Biochemist: The target is a Chloroflexota thioesterase, or possibly one domain of it: MVLLMERAGVAAVDPLLPEGYLTVGAHLDVRHLAPTPVGFEVVARAELLEVDGRALTFRVTLHDGTELAGEGLHRRAIVSLERFGQRVAEKAKQRE

The starting nanobody, numbered sequentially rather than by an antibody scheme, is: DVQLVESGGGLVQPGGSLRLSCAASGDVPVPIIAGWYRQAPGKQRELVATIDGDGDADYADSVKGRFTISRDNAKNTVYLQMNSLRPEDTAVYYCNAFIRPRRGPAGSYWGQGTLVTVSS

The two are predicted to dock like this:
């Protein structure tokens, strides 16, 4: 459930960003609303609710073909691949 | 019904300056993230500069120190100040923006381009 909801947030925004930019997940607060039987196809959807600078808030839902099985909020941040990669490399260098 | 309209292109001598503008037509909020691309004859389109929702900018190495991207949220306009222009900067410049309209899903929008020619 959580992985599909995060992937829905990525699919909603990342293809629309300039080259070298993507979103990273920052927060996911979701509820299971109903059980889903084995063999049901599930669809996660993400709707952009709010924008605050680089911060994006999505409403996320999971449908199992018959009913809403999960819902919640998901936050992502727009990041530069270059700046994000540099930050990761700098943090790795801080090892003792 | 979102359209991006570039302006400010033209012919300029080497070492000169131009300021490009990208205005969104229609009743739309400011872009979440915007950028300028350019395409010279016979070359692939390349990213020149971006500005995000916090106002942080990134630049291609070839334009760092010469170009400045900025935005005026009150005018819903993104600018590219181009200084110390060189013949290699000759290209069609395109505005691109990620915009969330008041109604409907967010989308990526492109302008039709404005020609910049740097020549004696």
């Amino acid at each position: 459930m959580v992985l599909l909801m995060e992937r829905a947030g990525v699919a909603a925004v990342d293809p629309l960003l300039p080259e070298g930019y993507l979103t990273v997940g920052a927060h996911l607060d979701v509820r299971h609303l109903a059980p889903t039987p084995v063999g049901f196809e599930v669809v996660a959807r993400a709707e952009l609710l709010e924008v605050d600078g680089r911060a994006l808030t999505f409403r996320v839902t999971l449908h199992d073909g018959t009913e809403l099985a999960g819902e919640g909020l998901h936050r992502r941040a727009i990041v530069s691949l270059e700046r994000f990669g540099q930050r990761v490399a700098e943090k790795a260098k801080q090892r003792e | 019904d979102v359209q991006l309209v570039e302006s400010g292109g033209g012919l300029v001598q080497p070492g000169g300056s131009l300021r490009l503008s990208c205005a969104a037509s229609g009743d739309v909020p400011v872009p979440i993230i915007a950028g300028w691309y350019r395409q010279a004859p016979g070359k692939q389109r390349e990213l020149v500069a971006t500005i995000d929702g916090d106002g942080d900018a990134d630049y291609a190495d070839s334009v760092k120190g010469r170009f400045t991207i900025s935005r005026d949220n009150a005018k819903n306009t993104v600018y590219l100040q181009m200084n110390s222009l060189r013949p290699e900067d000759t290209a069609v410049y395109y505005c691109n923006a990620f915009i969330r309209p008041r109604r409907g899903p967010a989308g990526s929008y492109w302008g039709q381009g404005t020609l910049v020619t740097v020549s004696s």

What is the site like?

Structural biologist: The structures and binding effects here are all computed, not observed. The target offers hydrophobic patches around Leu16, Pro18 and Tyr21 and around Leu48 and Val51, plus positively charged Arg54 and Arg83. The nanobody's CDR1 and CDR3 meet the patches, while CDR2 aspartates face the arginines.

Biochemist: That design is our first reference. Its Asp52 salt-bridges both arginines, and its Gly53 grazes the target's Gly53. Is the D52L, G53Q mutant predicted to bind more or less avidly?

Structural biologist: Less avidly, with no reliable pose. Leucine cannot pair with arginine, which may contribute.

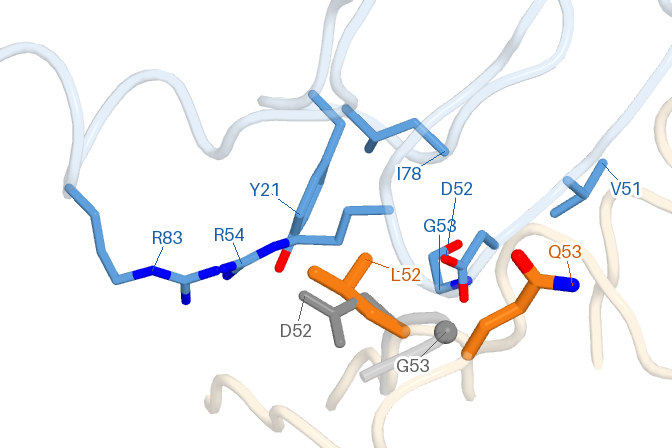
D52L and G53Q overlaid on the earlier pose near target Arg54 and Arg83, with old side chains gray, new ones orange and target residues blue. Each close-up shows one of several predicted models, with close polar atoms joined by dashes; some don't hold up in repeat predictions, and the text doesn't count them.

Biochemist: The binder's Ile33 rests on target Pro18 and Tyr21. Hypothetically, would I33A, with D52R at the salt-bridging position, give a better nanobody or a worse one?

Structural biologist: A worse one, in the prediction, and the placement is uncertain. Alanine offers less hydrophobic surface, and arginine probably repels the target's arginines.

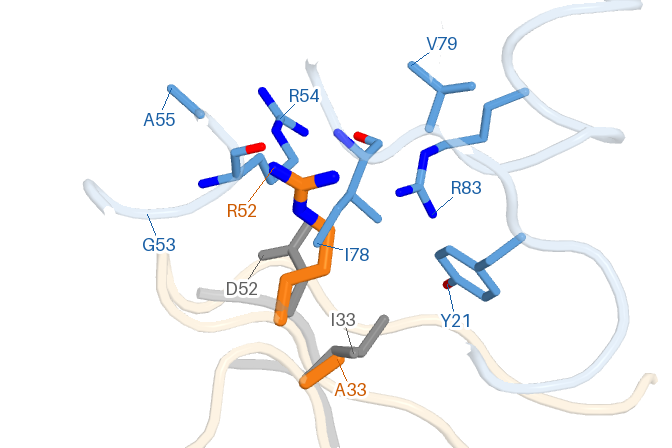
D52R and I33A overlaid on the earlier pose near target Tyr21, Arg54 and Arg83.

Biochemist: Our Asp54 pairs with target Arg54, and our Arg100 lies against target Leu48. Should I expect D54S with R100F to boost binding?

Structural biologist: Yes, a boost is predicted, making this the reference. Phe100 covers target Leu48, Leu49 and Val51, and our Phe98 reaches target Ile78. That packing plausibly outweighs Ser54's lack of contact and Asp52's lost bridge to target Arg83.

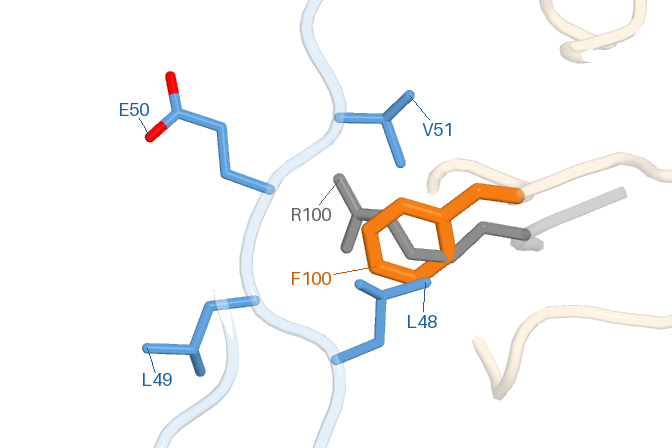
R100F beside target Leu48, Leu49 and Val51.

Biochemist: Our Ile32 touches target Val51, and Asp52 still bridges target Arg54. Is I32L with D52E modelled as more or less avid?

Structural biologist: Less avid, without a trustworthy pose. Both swaps conserve chemistry, so shape or reach may matter.

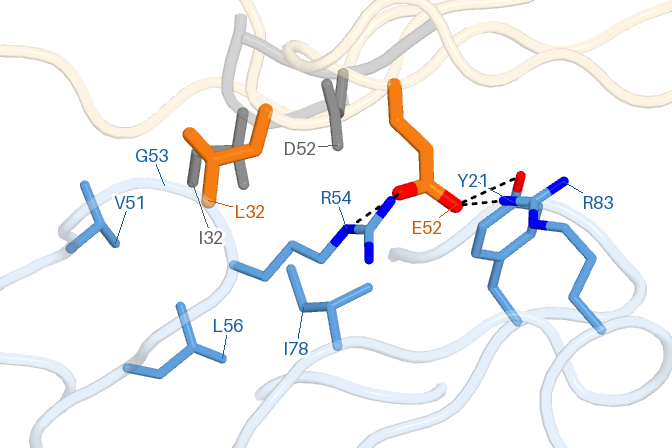
D52E and I32L near target Val51, Arg54 and Arg83.

Biochemist: Ile33 sits on target Pro18 and Tyr21, Asp56 now only grazes the arginines, and Phe100 covers the Leu48 patch. Would I33E, D56G and F100M be better or worse?

Structural biologist: Far worse, computationally, with no convincing placement. A charge against the target's proline and tyrosine may be costly, but the swaps are inseparable.

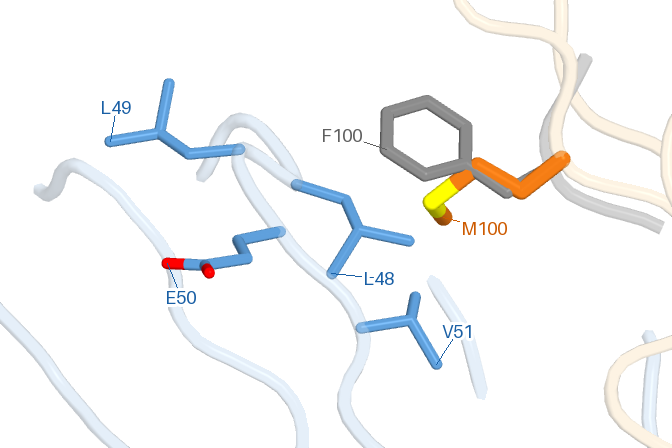
F100M overlaid on the earlier pose beside target Leu48, Leu49 and Val51.

Biochemist: Our Pro29 and Ser54 lack steady contacts, while Phe98 touches target Val13, Leu16, Leu17 and Ile78. Should I expect a boost from P29R, S54D and F98L?

Structural biologist: Yes, a boost is likely, and this becomes the reference. Asp54 and Asp56 bridge target Arg54, Arg29 brushes target Leu49, and our Val30 meets target Val51. These gains may offset Leu98 keeping only target Leu16, and our Tyr37 losing its hydrogen bond to target Glu19's backbone.

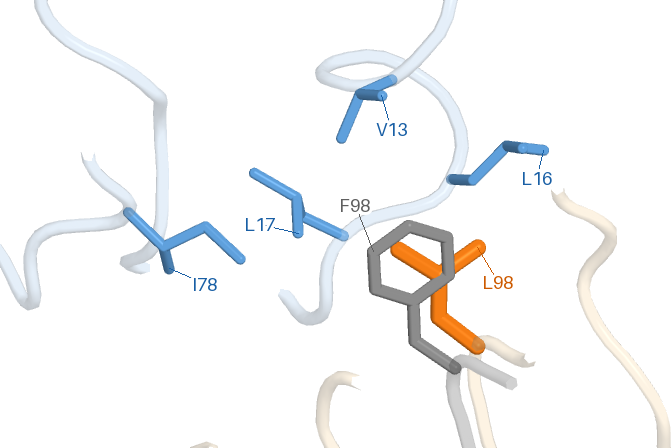
F98L near target Val13, Leu16, Leu17 and Ile78.

Biochemist: Take Arg29, brushing target Leu49, Phe100, on the Leu48 patch, and Ser108, on target Leu16. Is the R29E, F100V, S108T mutant predicted to be more or less avid?

Structural biologist: Much less. Thr108 hydrogen-bonds to target Leu16's backbone, but Glu29 has no steady partner, Val100 hardly reaches the patch, and Val30 leaves target Val51. Thinner hydrophobic coverage is a plausible cause.

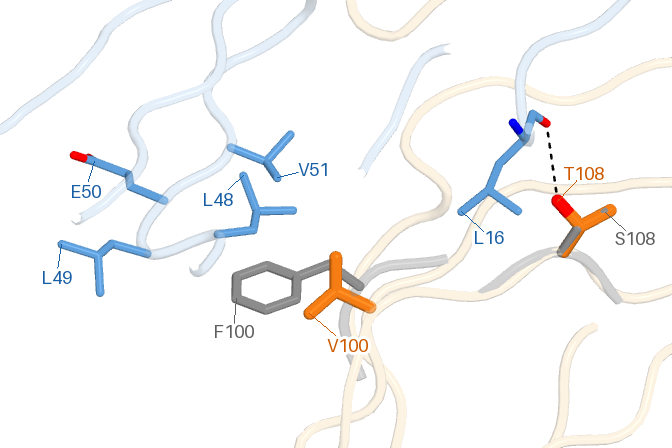
F100V and S108T near target Leu16, Leu48 and Val51.

Biochemist: Besides Phe100 on that patch, our Ala106 skims target Leu16 and Leu48. Would F100L with A106P be better or worse?

Structural biologist: Better, the prediction says, so both join the reference. Leu100 and Pro106 share target Leu48, and Arg29 hydrogen-bonds to target Leu49's backbone. Proline may also steady the loop.

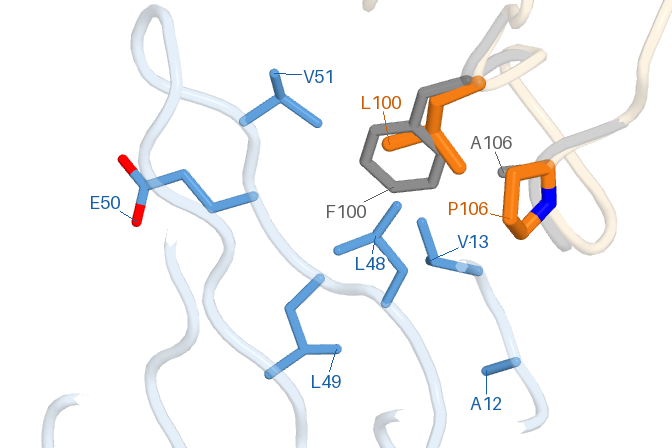
F100L and A106P near target Val13, Leu48 and Val51.

Biochemist: Leu98 lies on target Leu16, and Leu100 on target Leu48. Should I expect L98A with L100R to help?

Structural biologist: No, expect a steep decline. Ala98 still touches target Leu16, while Arg100 contacts Leu48 and Leu49 and takes over Arg29's backbone bond. The contacts explain little, though both swaps sacrifice hydrophobic character.

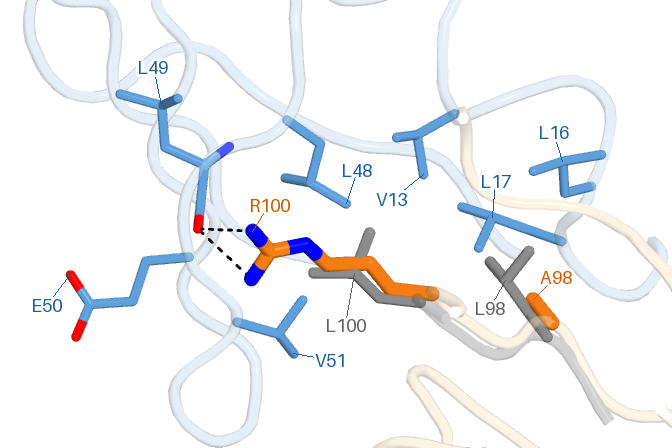
L100R and L98A near target Leu16, Leu48 and Leu49.

Biochemist: In this reference Asp52 bridges both arginines, and our Gly53 grazes the target's. Is D52K with G53I expected to be more or less avid?

Structural biologist: Far less avid in the model, with no dependable pose. Lysine probably repels the arginines, and isoleucine may crowd the loop.

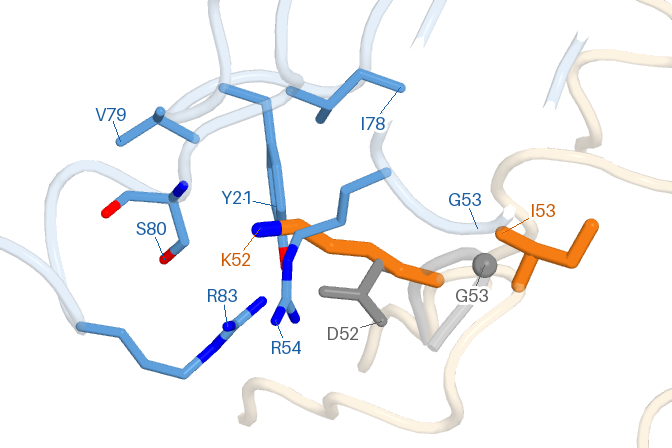
D52K and G53I overlaid on the earlier pose near target Gly53, Arg54 and Arg83.

Biochemist: Our Asp58 hydrogen-bonds to target Tyr21 and Ser80 and bridges Arg83, close to negative Glu82. Would D58E, with L100S at the Leu48 contact, be better or worse?

Structural biologist: Much worse, as computed. Glu58 loses the Tyr21 bond, and Ser100 scarcely meets target Leu48. Our Val30 packing also goes, as do bridges from our Asp56 to target Arg83 and our Lys64 to target Glu82. Both regions seem to loosen.

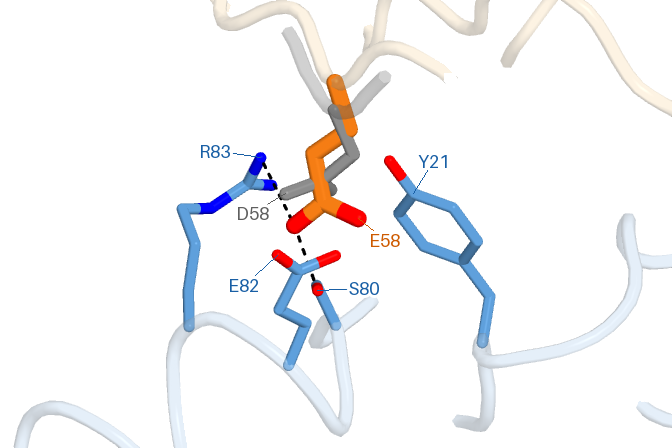
D58E among target Tyr21, Ser80, Glu82 and Arg83.

Biochemist: Asp52 and Asp56 each bridge both arginines. Should I expect a boost from D52Y with D56E?

Structural biologist: No, expect a decline. Glu56 keeps its bridges and Tyr52 leans on target Arg54 and Ile78, but our positions 52 and 54 lose their charge pairing, which added packing apparently cannot replace.

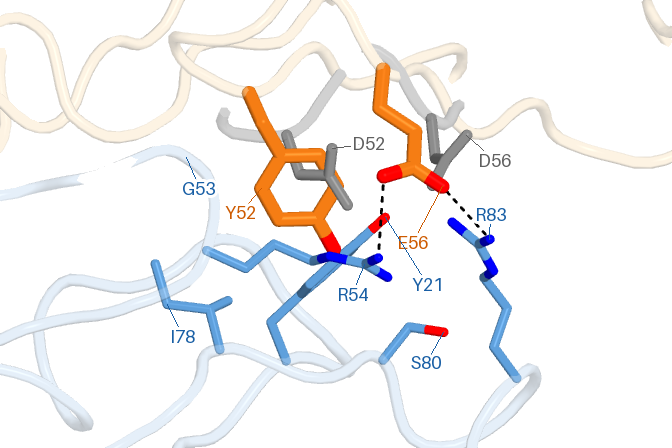
D52Y and D56E near target Arg54, Ile78 and Arg83.

Biochemist: Our Thr50 touches target Pro18 and hydrogen-bonds to Tyr21. Is T50Y, with D52W and D56Q at those bridging aspartates, modelled as more or less avid?

Structural biologist: Much less avid, by prediction. Tyr50 keeps the hydrogen bond, Trp52 contacts target Tyr21, Arg54 and Ile78, and Gln56 hydrogen-bonds to Arg54. But our positions 52, 54 and 56 all lose their salt bridges, probably a heavy cost.

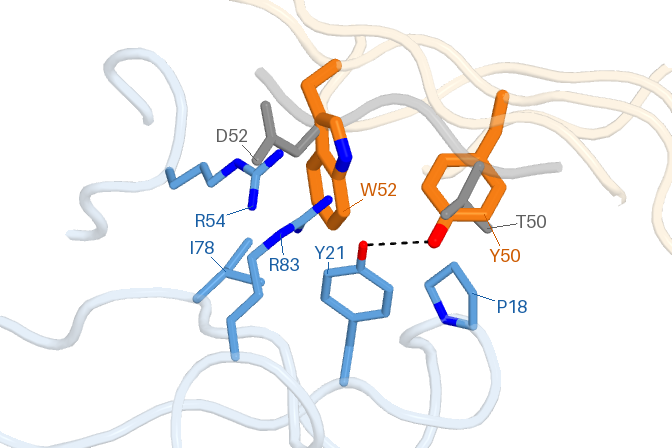
D52W and T50Y near target Pro18, Tyr21 and Arg54.

Biochemist: Asp56 pairs with both arginines, and Pro106 rests on target Leu48. Would D56E with P106L be better or worse?

Structural biologist: Far worse in the model. Leu106 touches target Leu16 and Leu48, but Glu56 merely grazes Arg83, and our Arg29 and Val30 lose their holds. Glu56 keeps its bridges alongside Tyr52, so here the binder may be shifting.

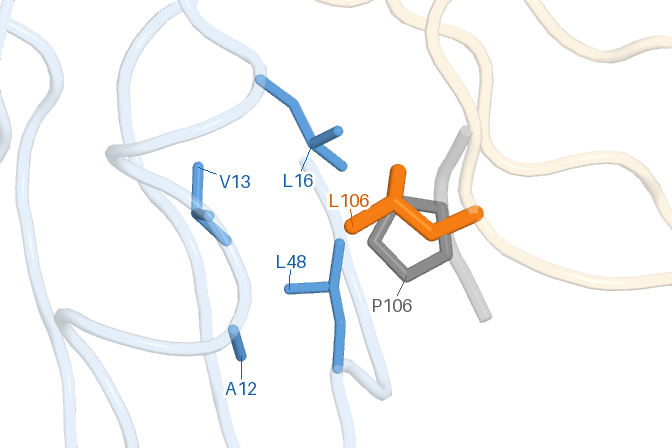
P106L near target Leu16 and Leu48.

Biochemist: Arg29 bonds to target Leu49's backbone, Asp58 to target Tyr21, Ser80 and Arg83, and Leu98 touches target Leu16. Should I expect R29W, D58V and L98V to boost binding?

Structural biologist: No, a decline is predicted. Val98 keeps its contact, but Trp29 finds no steady partner, and Val58 only rests against target Glu82 and Arg83. The lost polar bonds probably matter.

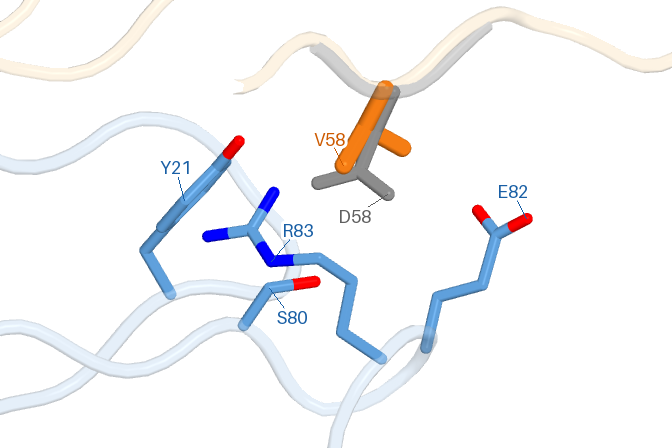
D58V among target Tyr21, Ser80, Glu82 and Arg83.

Biochemist: Ile32 touches target Val51, Asp54 bridges target Arg54, and Leu98 meets target Leu16. Is the I32M, D54E, L98I mutant predicted to be more or less avid?

Structural biologist: About equally avid, computationally, so the reference stays. Met32 spans target Leu48, Val51 and Leu56, Ile98 keeps Leu16, and Glu54 loses the bridge. Gains and losses may cancel.

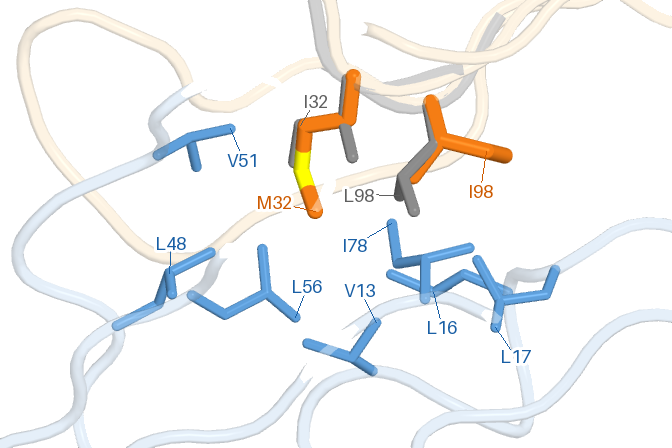
I32M and L98I near target Leu16, Leu48, Val51 and Leu56.

Biochemist: Which design comes out best?

Structural biologist: The one carrying P29R, F98L, R100L and A106P, with Asp54 restored. It is predicted to bind far better than the start, with moderate confidence in its interface: DVQLVESGGGLVQPGGSLRLSCAASGDVRVPIIAGWYRQAPGKQRELVATIDGDGDADYADSVKGRFTISRDNAKNTVYLQMNSLRPEDTAVYYCNALILPRRGPPGSYWGQGTLVTVSS

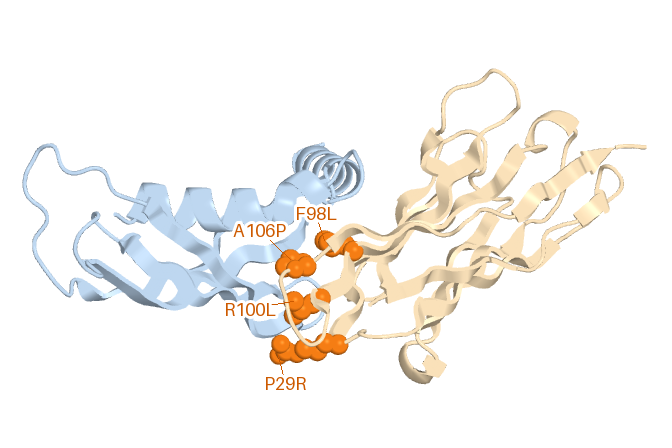
The final complex, with the target pale blue, the binder pale orange and side chains differing from the start as orange spheres.

Biochemist: What does this target want from a binder?

Structural biologist: The predictions favor short acidic side chains at binder positions 52, 54, 56 and 58, facing target Arg54 and Arg83. Every mutant replacing Asp52 fares worse, whereas Asp54 seems more negotiable. They also favor keeping Ile33 and Thr50 on target Pro18 and Tyr21, Val30 and Ile32 on Val51, leucine or isoleucine at 98 on Leu16, and Leu100 with Pro106 on Leu48, alongside Arg29 bonding to Leu49's backbone.

Since the swaps always come in groups, individual preferences remain inferences. With that caveat, the predictions argue against positive or bulky residues at 52, small or polar ones at 100, and trading the aspartates' salt bridges for extra packing.